The target was a bacterial DUF5082 domain-containing protein.

Target sequence: MGRAALQAQLHKLSKDFSTVTANILELESVKSTLSGVSTEITYELTDYDTVKTSYNLAGTSYEQETSNEEKLLKDASTKYEEHKTNTLSKLTIKIDELKSEAAGLRFGMNALSYEIANTEED

Starting binder, a nanobody numbered sequentially along its chain: EVQLVESGGGLVQPGGSLRLSCAASGFTGLSLKFIHWVRRAPGKGEELVARILPKYGLTYYADSVKGRFTISADISKNTAYLQMNSLRVEDTAVYYCARSVPDLDDPGLTGEPDHWGQGTLVTVSS

The predicted pose of the binder on its target:
């Protein structure tokens, strides 16, 4: 392979390396942002004890509706946490794959640079 | 699971040829993994014979085999090959296929081999 062809191949690997490293940075930023997202859904009936005490609403209907709402919110929060964890895991796997690709590209760029330095211009 | 299966070994006379195959399974594509051929002769240590990074066609050969051996890969078949021509008695060894994942933290960037095949025997004898 002549020197000009080697230089063209090195240019292509360098472009691919820049793309892969940019993608790594983007995904690491997304992963960091996602890690900080709260998955808790909170709802408090702040006047519950006051309403219950003041109006003697210690009947099963009012307490059962409040308990059902709390269970629904907890179930939703649990599902959000599962989705967040799964997405973080997928991001981690993809980032690792891209890092391995970047290493292979860098190896190739180093090898081509050495070969170019030892190839005569014709 | 990652598996590497070598084939193509056998008995051959000096000057003959053999083609070894390394069929890979259990990982996404051979194209961005290093595939190494390593040989071990009786009573001797391991010798790196050849290495390829398939996507970019980047190869390495030990001086003892340059010009006689050719490493290649068929990404669509997830298989690497070692074409061995002009075989000599000194090439007699068990030939192993190994995989490594490129690693930015490795000074050589090749990473350490993480999976090995079981080997295929090549005997070069009159």
């Amino acid at each position: 392979m002549g020197r000009a062809a080697l230089q063209a191949q090195l240019h292509k690997l360098s472009k691919d390396f820049s793309t892969v490293t940019a993608n790594i940075l983007e995904l690491e930023s997304v992963k960091s942002t996602l890690s900080g997202v709260s998955t808790e859904i909170t709802y408090e009936l702040t006047d519950y004890d006051t309403v219950k005490t003041s109006y003697n609403l210690a009947g099963t209907s009012y307490e059962q509706e409040t308990s059902n709402e709390e269970k629904l919110l907890k179930d939703a929060s649990t599902k959000y946490e599962e989705h967040k964890t799964n997405t973080l895991s997928k991001l981690t796997i993809k980032i690792d794959e891209l890092k391995s690709e970047a290493a292979g590209l860098r190896f190739g760029m180093n090898a081509l640079s050495y070969e170019i330095a030892n190839t005569e211009e014709d | 699971e990652v598996q590497l299966v070598e084939s193509g070994g056998g008995l051959v006379q000096p000057g003959g040829s053999l083609r070894l195959s390394c069929a890979a399974s259990g990982f996404t594509g051979l194209s961005l993994k290093f595939i190494h051929w390593v040989r071990r002769a009786p009573g001797k240590g391991e010798e790196l014979v050849a290495r390829i990074l398939p996507k970019y066609g980047l190869t390495y050969y030990a001086d003892s085999v340059k010009g006689r051996f050719t490493i290649s890969a068929d990404i669509s078949k997830n298989t690497a090959y070692l074409q061995m021509n002009s075989l000599r008695v000194e090439d007699t060894a068990v030939y192993y296929c190994a995989r490594s994942v490129p690693d930015l933290d490795d000074p050589g960037l090749t990473g350490e081999p993480d999976h090995w095949g079981q080997g295929t025997l090549v005997t070069v004898s009159s």

All structures here were computed, so every effect on binding is a prediction rather than a measurement.

The first candidate carried P102N, in the binder's CDR3, where the proline had rested against target A103 and G104. Predicted verdict: a severely impaired binder. The variant could not be placed on the target with confidence. Proline's rigid, nonpolar ring probably both shaped the loop and fitted over these small helix residues, jobs that a flexible, polar asparagine would do poorly. The starting design remained the template, the base for the next mutation.

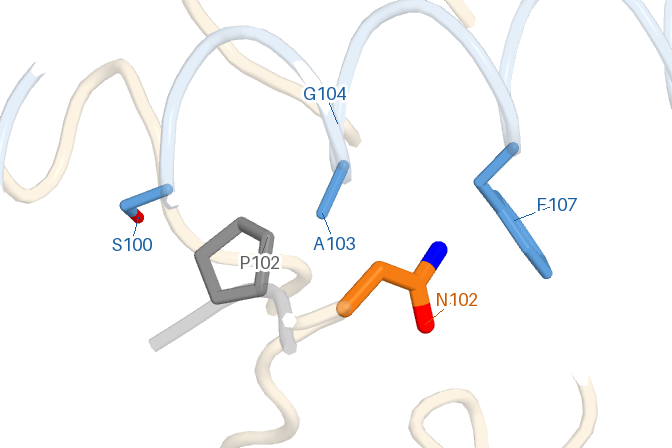
P102N beside target S100, A103, G104 and F107, with the old side chain in gray, the new one in orange and target residues in blue. In every panel, a dashed line is a polar contact in that particular model; the text counts only contacts that most of the models share.

Tried L109Y, at a CDR3 leucine that had touched target R106 and F107; binding rose, per the model. The tyrosine kept both partners and also reached target A103. Elsewhere, binder R51 met target F107, and binder Y56 traded packing against target L13 for packing against E101. A broad aromatic ring probably covered the arginine and phenylalanine better than leucine had. L109Y went into the template.

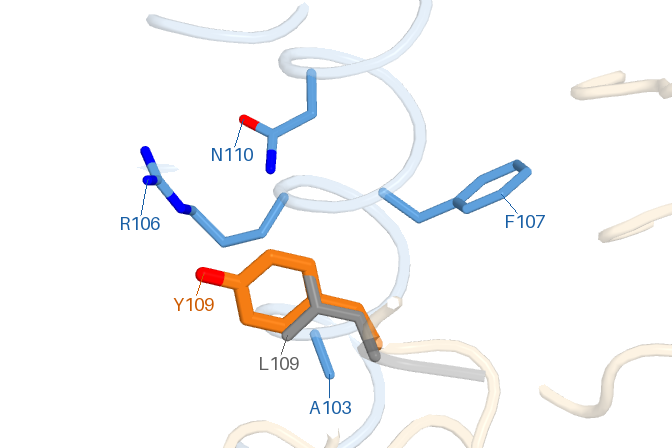
L109Y with target A103, R106, F107 and N110.

Y56R replaced a CDR2 tyrosine that had hydrogen-bonded to target E101 and lain against both E101 and L105. Note on this mutation: predicted binding went down sharply. No reliable bound arrangement emerged. Although arginine might have paired with the glutamate, the site seemed to need tyrosine's particular combination of a ring for the leucine and a well-placed hydroxyl for the acid. The template kept Y56.

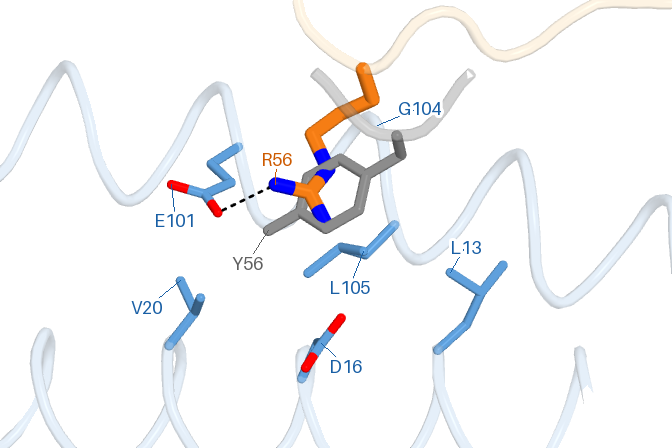
Y56R among target L13, D16, V20, E101, G104 and L105.

In the template, binder P102 sat against target S100, A103 and G104, with a backbone hydrogen bond to S100. P102Q made modelled binding far weaker. The candidate had no convincing position on the target and was dropped. Glutamine's extra length served no better than asparagine, which suggested that a polar amide was a poor substitute for a compact ring so close to the helix.

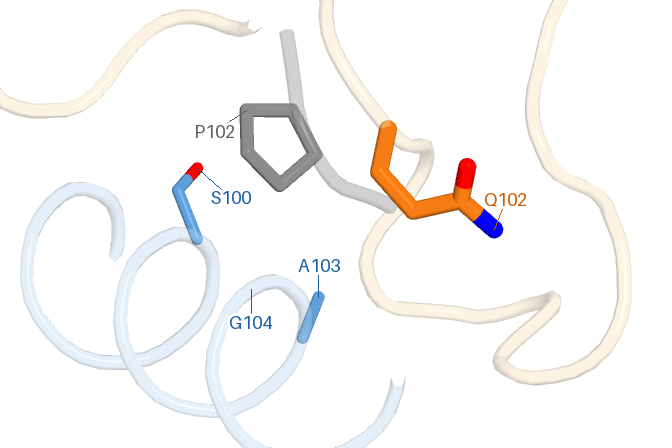
P102Q laid onto the template's pose, with target S100, A103 and G104.

T110S removed a methyl group from a CDR3 threonine that had contacted target F107. Honestly, the mutant looked like a step backward in the prediction. Serine made no lasting contact with the target, and binder P102 stopped packing against target S100, although binder Y56 regained target L13. The methyl had probably supplied a little nonpolar surface for the phenylalanine. The template was unchanged.

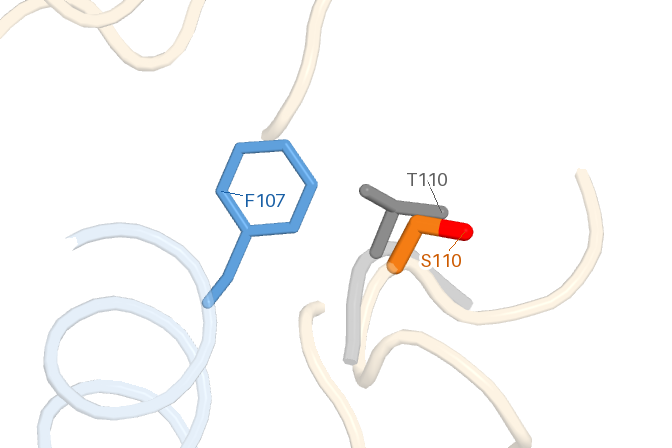
T110S next to target F107.

L104K changed a CDR3 leucine that had nestled against target K99, A102 and A103. As far as predicted binding went, it was highly detrimental. The model gave no trustworthy complex. A likely reason was that lysine brought a positive charge near target K99 while removing a hydrophobic partner for the alanines. Binder L104 stayed.

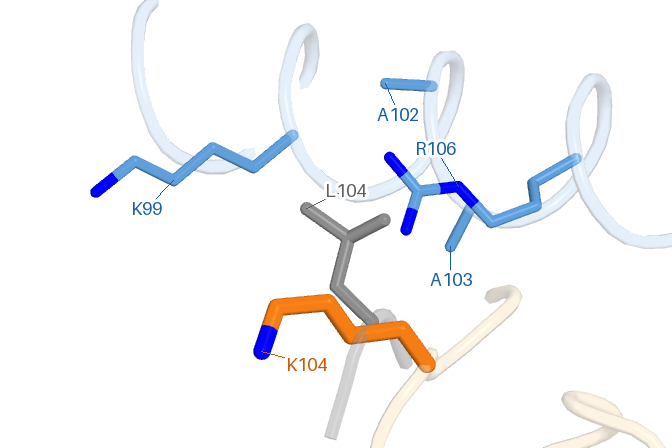
L104K with target K99, A102, A103 and R106.

The next entry was Y56S, at the binder tyrosine that had touched target L105 and hydrogen-bonded to E101. Computed verdict: a greatly impaired binder. Its placement on the target was uncertain. Serine retained a hydroxyl, but was presumably too short to deliver it to the glutamate and had no ring to cover the leucine. The mutation was set aside.

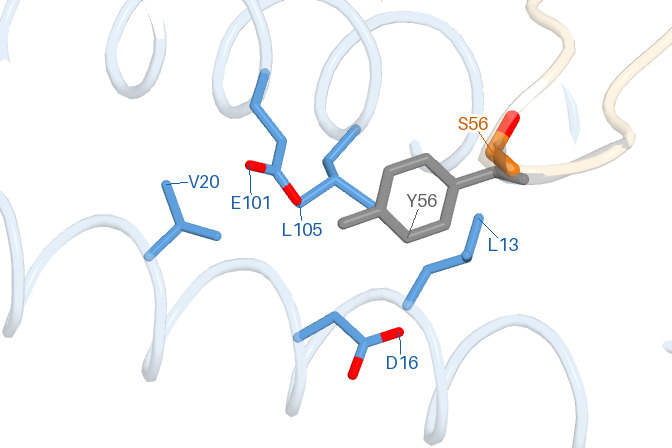
Y56S laid onto the template's pose, with target L13, D16, V20, E101 and L105.

Tried Y56W, exchanging that same tyrosine, with its contacts to target E101 and L105, for a larger aromatic; binding dropped, per the model. Tryptophan lay against target L13, G104 and L105 but gave up E101. Binder L104 and P107 picked up target R106, while binder R51 lost target F107 and binder P102 lost both its packing and its hydrogen bond with target S100. An aromatic ring apparently preserved docking where arginine and serine had not, but the extra bulk did not seem to repay the lost hydrogen bonds. Tyrosine stayed in the template.

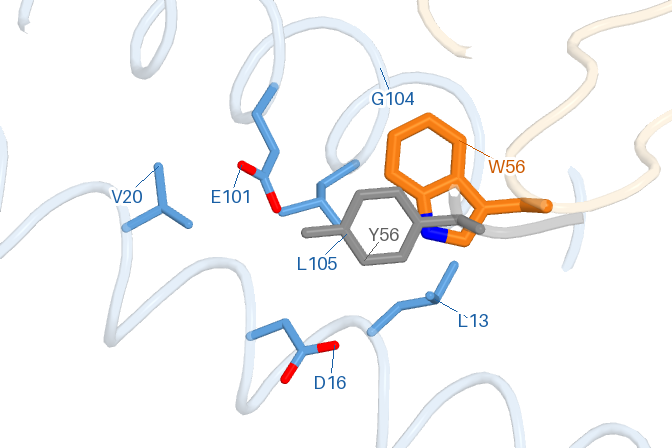
Y56W among target L13, D16, V20, E101, G104 and L105.

Y109G removed the binder side chain that had spanned target A103, R106 and F107. It made expected binding much weaker. No dependable binding mode was found. Glycine offered none of the packing surface of leucine or tyrosine, and may also have loosened CDR3. The template retained Y109.

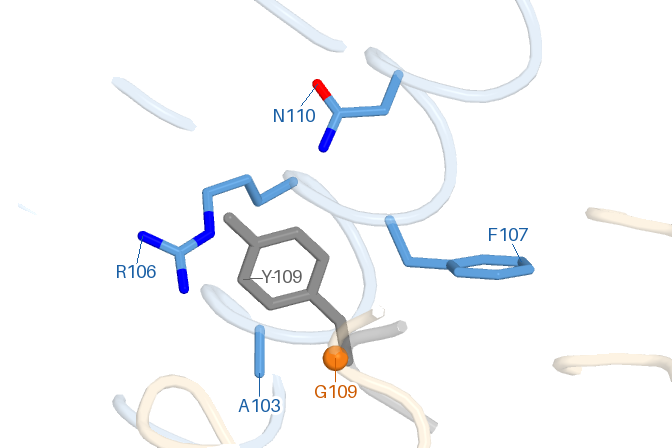
Y109G with target A103, R106, F107 and N110.

L58D put an aspartate in place of a CDR2 leucine that had lain over target G108. Frankly, the modelled mutant looked like a long step backward. It did not settle into a credible complex. Glycine leaves a shallow patch on a helix that a nonpolar side chain can cover, and burying a charge there would probably cost hydration with little in return. The leucine was kept.

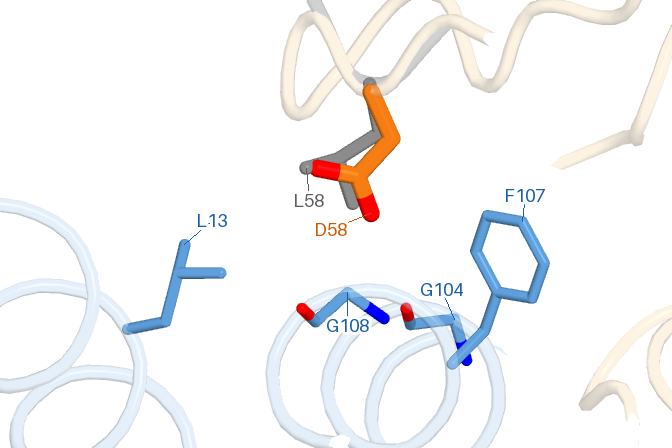
L58D laid onto the template's pose, with target L13, G104, F107 and G108.

T110Y returned to the binder threonine that had leaned on target F107. For predicted binding to the target, this mutation was beneficial. Tyrosine touched the same residue and no other contacts changed, so the gain presumably came from a better fit, perhaps ring against ring. T110Y joined L109Y in the template.

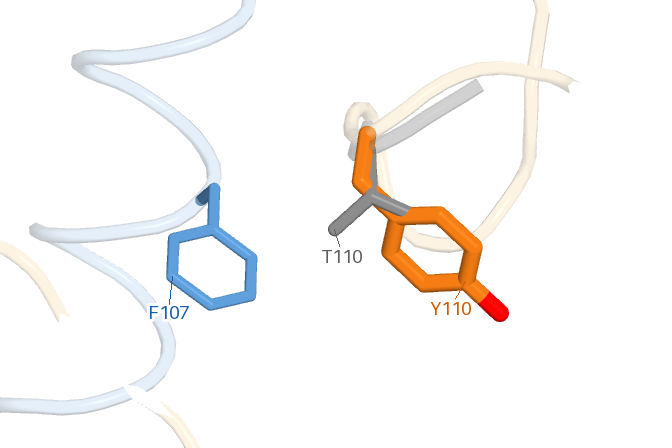
T110Y next to target F107.

In the binder's CDR1, F34I replaced a phenylalanine that had covered target G104 and F107. As far as computed binding went, it was detrimental. Isoleucine held F107 but no longer reached G104. Binder L53 gained target F107, binder Y56 gained target L13, and binder L58 exchanged target F107 for L112, while binder P102 lost its packing and hydrogen bond with target S100. The shorter, branched side chain probably left a gap that these shifts could not make up for. The template kept F34.

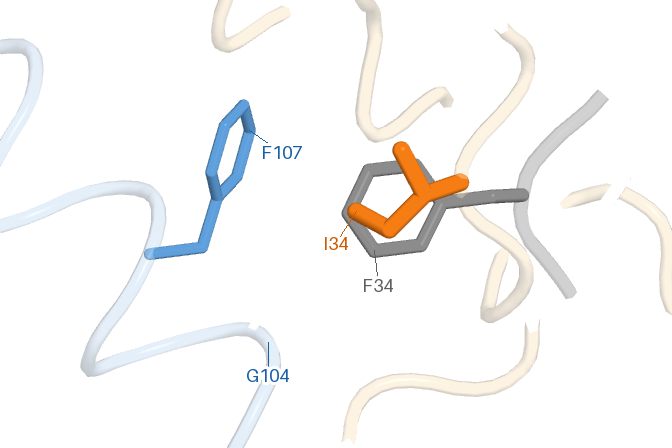
F34I with target G104 and F107.

The entry for Y110L concerned the binder tyrosine that had rested on target F107. Predicted verdict: a heavily impaired binder. Leucine still touched F107, while binder F34 lost target G104 and binder Y56 gained target L13. These small changes did not explain the size of the drop. Taken with the serine and threonine results, it suggested that the position favored an aromatic ring over nonpolar bulk alone. Y110 was retained.

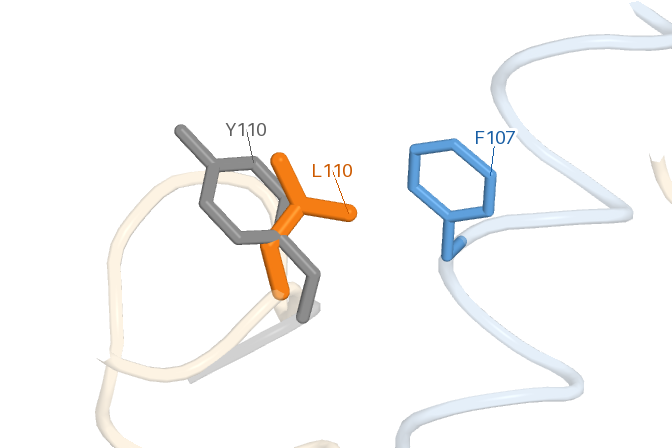
Y110L next to target F107.

Tried L58H, at the binder leucine that by then contacted target L13, F107 and G108; binding fell steeply, per the model. Histidine kept those neighbors and added target L112, but binder F34 lost target G104 and binder P102 lost its backbone hydrogen bond to target S100. As with aspartate, a more polar side chain seemed ill suited to this nonpolar patch, even when it reached further across it. The template stayed as it was.

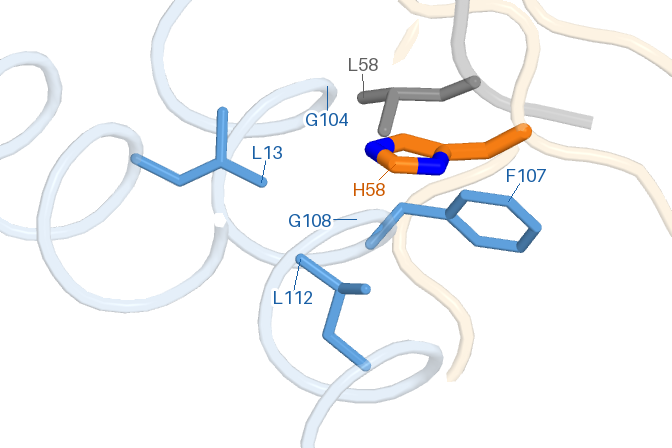
L58H among target L13, G104, F107, G108 and L112.

L53F enlarged a CDR2 leucine that had sat against target G104. Note on this candidate: predicted binding went up. Phenylalanine kept G104 and extended to target E101. Binder L32 gained target E97, binder K55 added packing against target E101, and binder Y109 formed a hydrogen bond to target R106, although the backbone hydrogen bond from binder P102 to target S100 was lost. The flat ring probably filled the space over the glycine more fully and helped its neighbors settle. L53F was carried forward.

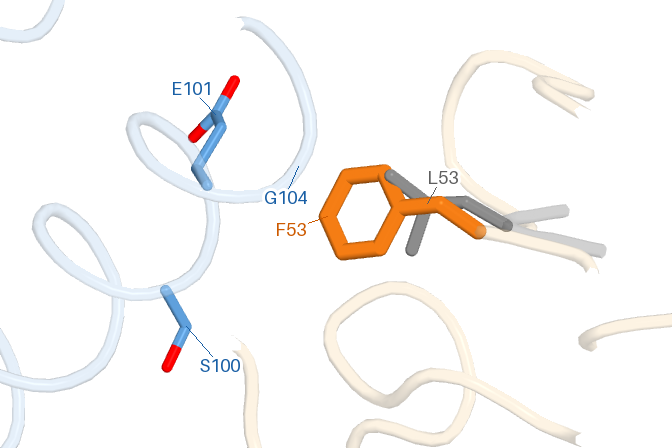
L53F with target S100, E101 and G104.

The best design of the series combined L53F, L109Y and T110Y. It was predicted to bind far better than the start, with a confidently modelled interface.

Final sequence: EVQLVESGGGLVQPGGSLRLSCAASGFTGLSLKFIHWVRRAPGKGEELVARIFPKYGLTYYADSVKGRFTISADISKNTAYLQMNSLRVEDTAVYYCARSVPDLDDPGYYGEPDHWGQGTLVTVSS

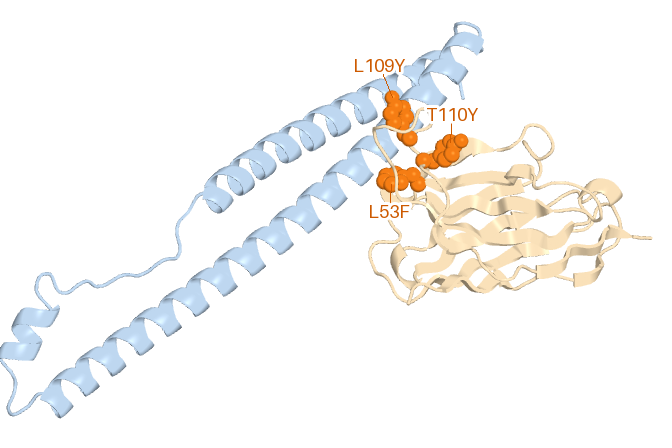
The whole final complex, with the target in pale blue, the binder in pale orange and the side chains of L53F, L109Y and T110Y as orange spheres.

Overall, the predictions favored a binder that covered the target's helical face from E97 to G108 with aromatic and nonpolar side chains. They preferred rings at binder F34, Y109 and Y110 around target F107, and at binder F53 over target G104. Target E101 took polar partners: a salt bridge from binder K55, which was never varied, and a hydrogen bond from binder Y56, where tyrosine beat every replacement tried. Compact binder P102 suited the surface at target S100 and A103, and leucines suited binder positions 58 and 104. The predictions argued against polar or charged substitutions at binder 58, 102 and 104, and against giving up the rings at binder 34, 56, 109 and 110.